User: A leucine on a strand, flanked by alanines and a nearby glutamine, marks this site on the nitrite reductase (NAD(P)H) small subunit from Actinomycetes. How does the starting minibinder meet it?
Target: MWTEICALEELRPERAVAALVGHPADGLAQVAVVLLADGSLHCVGHYDPYSKANVIARGIVGTREVSGEVIPTITSPMYKQTFDLRTGDALDDPDVGIGAWRVEVRDGTVGISGQLLPQRVGRRDG
Starting binder: MSRPPYLQALYVTKDDKDYNVYFNKDGEAIIIDDDGNYYEAKAKSLEELKELAKYDFYIILEQ

Model: Binder Y6 and Q8 form backbone hydrogen bonds with target L20 and A18. Binder L7 rests against target C6, E10 and A19, while Y22 covers A18 through L20 and hydrogen-bonds to Q30. All structures and outcomes here are predicted, not measured.

User: What does the binder edit R3Y do?

Model: The modelled interface is essentially unchanged, so the starting design remains the baseline. Arginine and tyrosine both lie against target H23, suggesting that this loop position needs no positive charge.

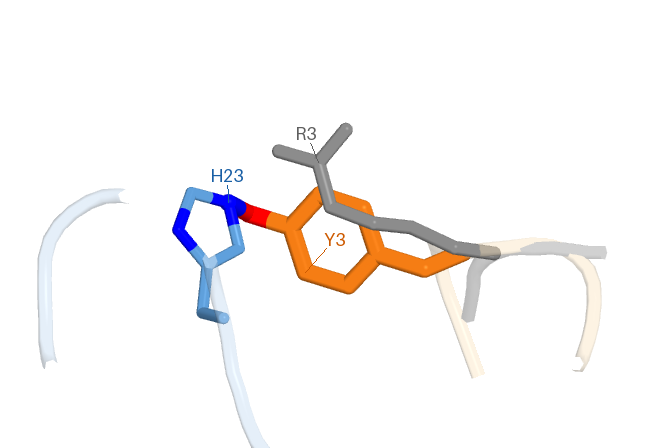
R3Y beside target H23, with the old side chain gray, the new one orange and target residues blue. Dashes in these pictures mark polar contacts in a single prediction; the text follows the consensus of the predictions, so the two can differ.

User: What about R3K/Y22R/I30Y/Y38H?

Model: The predicted loss is large, and the baseline stays. The variant has no reliable placement on the target. Arginine at binder position 22 would put charge on the nonpolar A18 to L20 stretch, and tyrosine at 30 might crowd target L20, but neither edit is isolated.

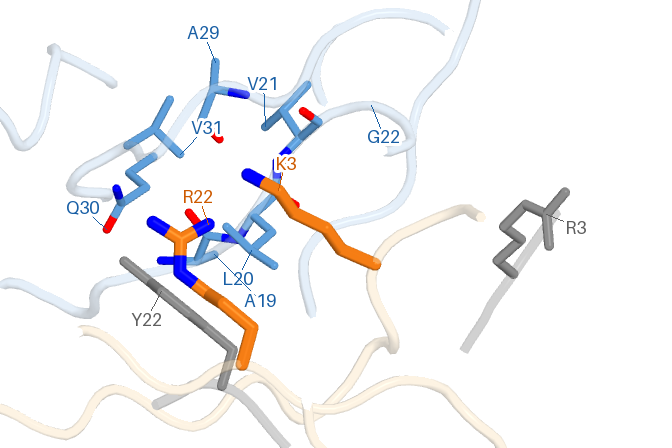
Y22R and R3K overlaid on the baseline pose, near target A19, L20 and Q30.

User: And L7A/Y22F/D34N?

Model: The modelled interaction gets much weaker, with no dependable pose. Alanine shortens the binder's reach toward target C6 and A19, phenylalanine lacks the hydroxyl for bonding to Q30, and asparagine removes a charge beside N54. Their separate effects are unknown, and none is kept.

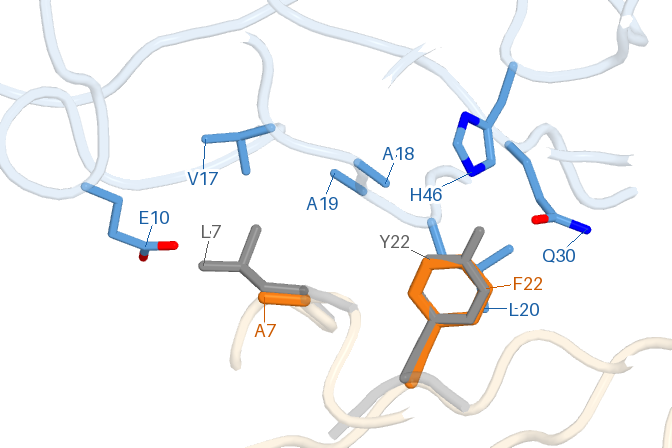
Y22F and L7A near target E10, A19, L20 and Q30.

User: How does L7E/Y11E/D33E/D34G fare?

Model: The modelled interface deteriorates sharply, so the baseline holds. No pose is convincing. Binder E7 would bring negative charge close to target E10, E11 gives up the ring against V55 and R58, and G34 has no side chain to offer N54. Any of these could contribute.

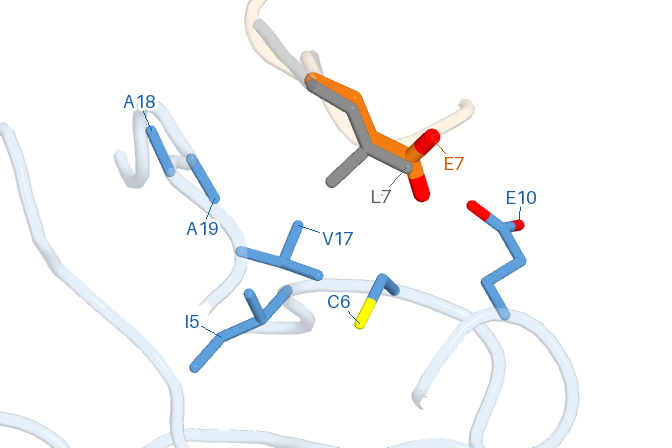
L7E near target C6, E10 and A19.

User: What happens with M1A/Y11F/N20H/Y22W?

Model: This step brings a large predicted loss and is dropped. The binder's position becomes uncertain. Tryptophan may be too bulky for the space Y22 fills, or histidine may disrupt the hydrogen bond from binder N20 to the backbone of target N54.

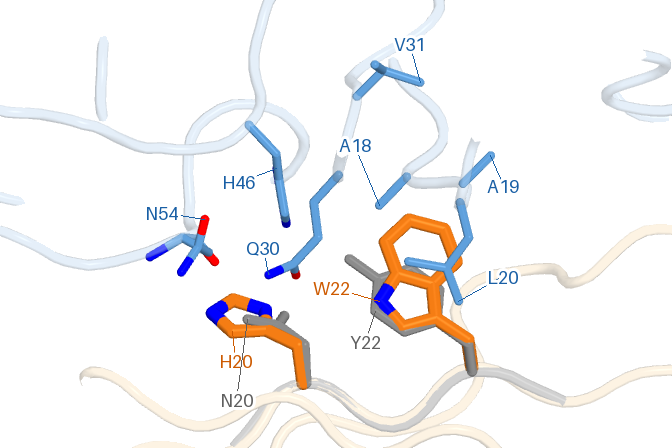
Y22W and N20H superimposed on the baseline pose, near target L20, Q30, H46 and N54.

User: And R3P/Q8I/Y38M?

Model: The modelled interface improves, making this the baseline. Binder I8 keeps the backbone bond and packing with target A18, and its branched, nonpolar side chain may suit both the strand and that alanine. Binder M38 meets target L28, where tyrosine meets P24. Binder P3 only grazes target H23, and Y11 loses V55. The credit belongs to the edits as a group.

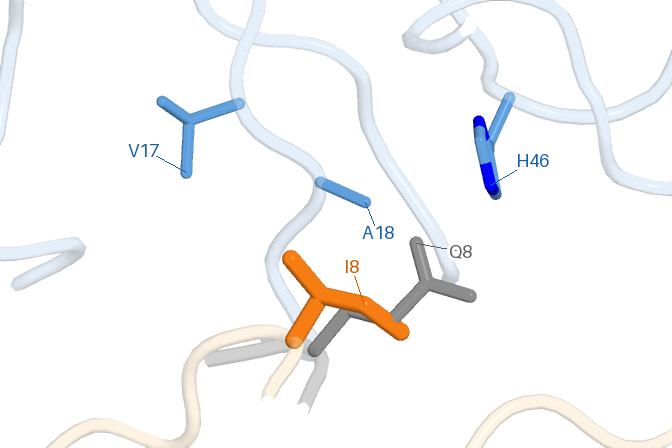
Q8I beside target V17, A18 and H46.

User: What does Y11H do?

Model: It gives a predicted loss, so tyrosine stays. Both rings lie against target R58, and the contacts do not explain the difference. Tyrosine's larger face may cover the arginine better.

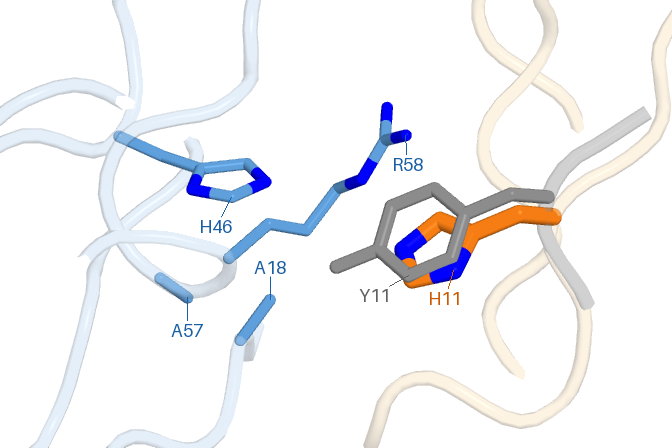
Y11H near target H46, A57 and R58.

User: What about L61D?

Model: The modelled interaction gets stronger, and D61 joins the baseline. Leucine at this binder strand position makes no lasting contact, whereas aspartate forms a salt bridge with target R58. Binder Y11 also gains a hydrogen bond to target H46. The edit stands alone, and pairing opposite charges is the likely reason it helps.

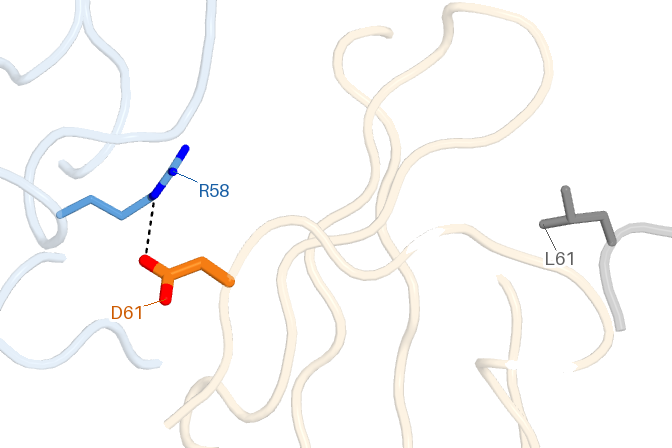
L61D beside target R58, with the earlier binder overlaid on the new pose.

User: How does I8F/I30E/M38F/D61E fare?

Model: The predicted loss is severe, leaving the baseline in place. No trustworthy pose emerges. Glutamate at binder position 30 would press a charge against target L20, a plausible cost, though the larger side chains facing A18, L28 and R58 cannot be judged separately.

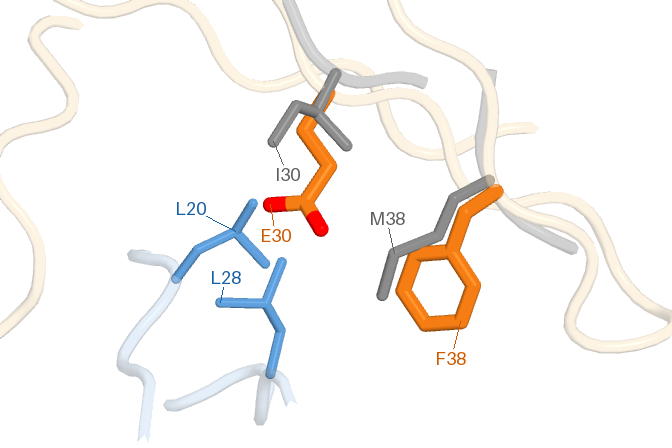
M38F and I30E overlaid on the baseline pose, near target L20 and L28.

User: And P5S/L7E/Y22K/D61S?

Model: The modelled interaction weakens greatly, and the edits are discarded. The binder finds no settled position. Its residues 7 and 22 both become charged over the target's A19 region, serine replaces the proline against I5, and S61 cannot form a salt bridge with R58.

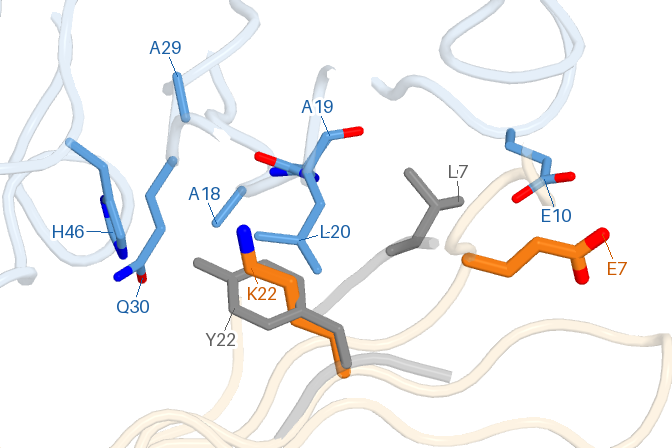
Y22K and L7E placed on the baseline pose, near target E10, A19, L20 and Q30.

User: What does I60L change?

Model: The prediction hardly moves, and I60 stays. Either side chain only brushes target R58, so reshaping this nonpolar binder residue probably has little to act on.

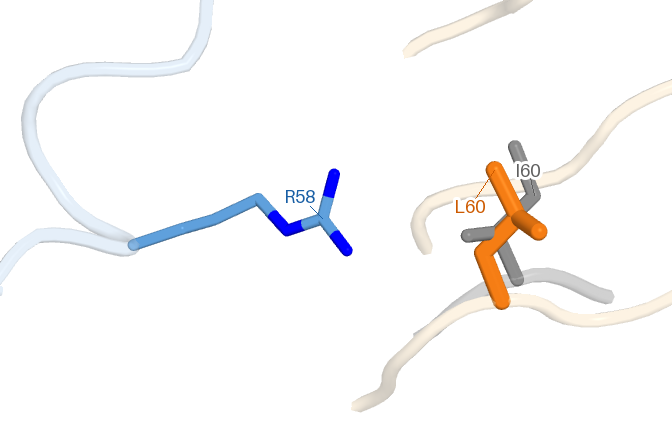
I60L beside target R58.

User: What about L7A/Y22T/D34N?

Model: The modelled interface deteriorates badly, so nothing carries forward. The pose is again unreliable. Shrinking binder residues 7 and 22 would uncover much of target A19 and its neighbours, which may be the cause. Binder D34, which in this baseline just rests on target A53, changes too.

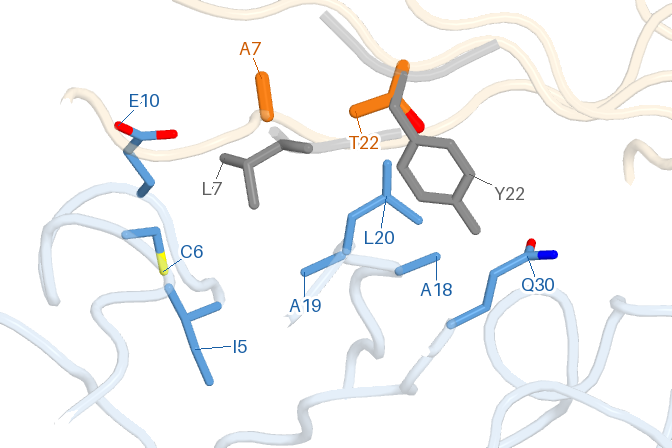
L7A and Y22T superimposed on the baseline pose, near target C6, A19, L20 and Q30.

User: And Y6F/D34N/M38F/E40M?

Model: This step yields a predicted gain and becomes the baseline. Binder N34 keeps target A53 and restores the hydrogen bonds to N54 and its backbone seen in the starting design. Binder F38 spans target P24 and L28, and I30 now reaches L28 too. F6 holds target L20 as tyrosine does, and M40 has no regular contact. Binder P5 loses target E4, and I32 loses L20.

Fuller nonpolar packing and the restored bonds may both help, though neither is isolated. D34N and M38F also appear in earlier predicted losses, which suggests their companion edits are the trouble there.

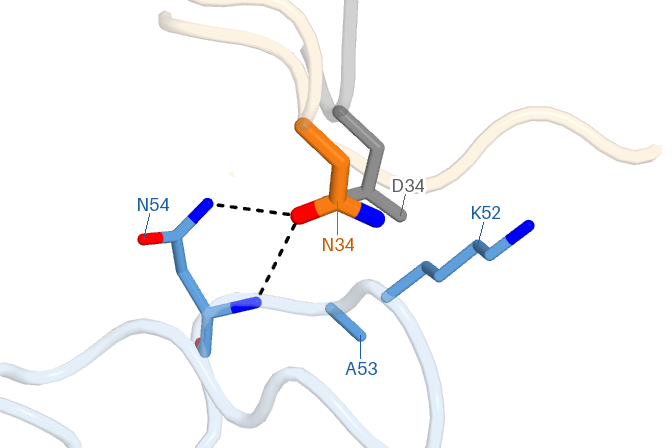
D34N beside target K52, A53 and N54.

User: What does I30V do?

Model: The modelled interaction stays about level, and the baseline keeps isoleucine. The shorter valine still touches target L20 but no longer reaches L28, so that extra contact appears dispensable.

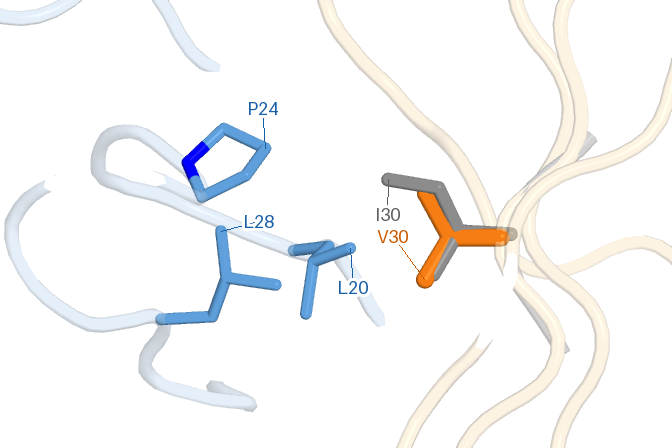
I30V near target L20, P24 and L28.

User: How does I32G/F38E/D61E fare?

Model: The predicted loss is large, and the baseline stands. Binder G32 barely reaches target Q30, and E38 leaves the nonpolar P24 and L28. Binder I30 loses L28 and N34 loses A53, although P5 regains target E4. Since binder E61 still pairs with target R58, lost packing is the likelier explanation.

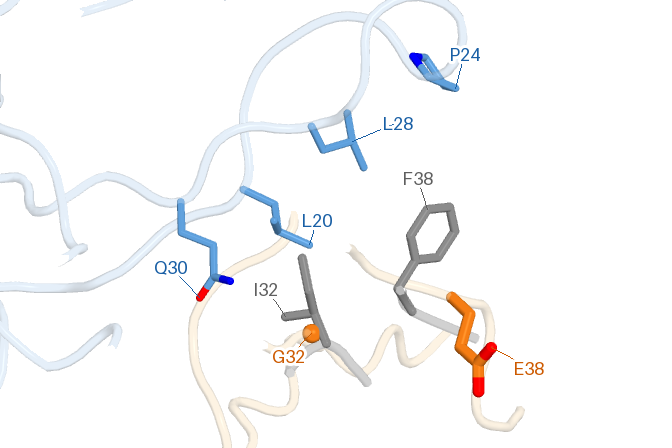
F38E and I32G near target L20, P24, L28 and Q30.

User: And L7F?

Model: The modelled interaction gets far weaker, so leucine stays. Phenylalanine keeps target C6 and E10 but loses A19. Binder P5 picks up target E4, and Q63 gains contact with V17 and a hydrogen bond to the A18 backbone, without making up the loss. The rigid ring probably fits this spot less well than leucine.

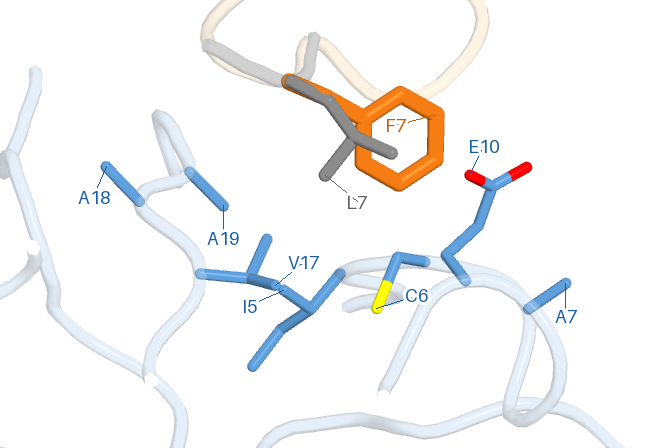
L7F near target C6, E10 and A19.

User: Which design comes out best?

Model: The one combining R3P/Q8I/Y38M, then L61D, then Y6F/D34N/M38F/E40M. Its predicted gain over the start is large, and its interface is modelled with confidence.
Final binder: MSPPPFLIALYVTKDDKDYNVYFNKDGEAIIIDNDGNFYMAKAKSLEELKELAKYDFYIIDEQ

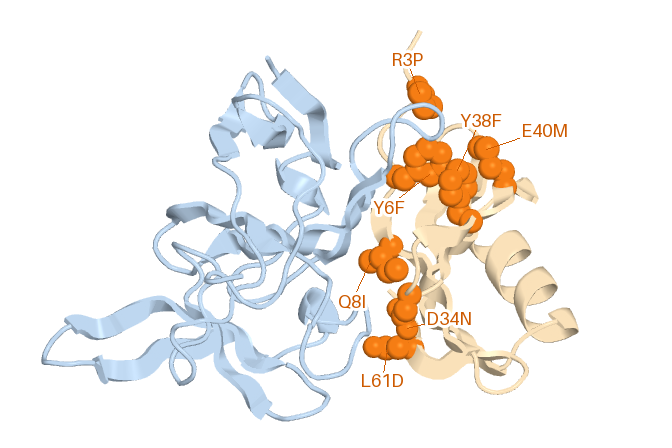
The final complex, with the target pale blue, the binder pale orange and side chains that differ from the start as orange spheres.

User: What does this target want from a binder?

Model: The predictions favor backbone pairing from binder positions 6 and 8 to target L20 and A18, surrounded by well-fitted nonpolar side chains. That means leucine at 7 against target C6, E10 and A19, isoleucine or valine at 30 against L20, and, on evidence from combined edits, isoleucine at 8 and 32 and phenylalanine at 38. Tyrosine at 22 covers target A18 through L20 and bonds to Q30. Every step replacing it gives a large predicted loss, though always alongside other edits.

Polar partners complete the favored interface: aspartate at binder position 61 for target R58, tyrosine at 11 for R58 and H46, and asparagines at 20 and 34 for N54, with the former also bonding to Q30 and H46. Positions 3 and 60 tolerate the edits tried. The predictions argue against phenylalanine at 7 and histidine at 11, and, less directly, against shrinking the central side chains or placing charge against target A19, L20 and L28.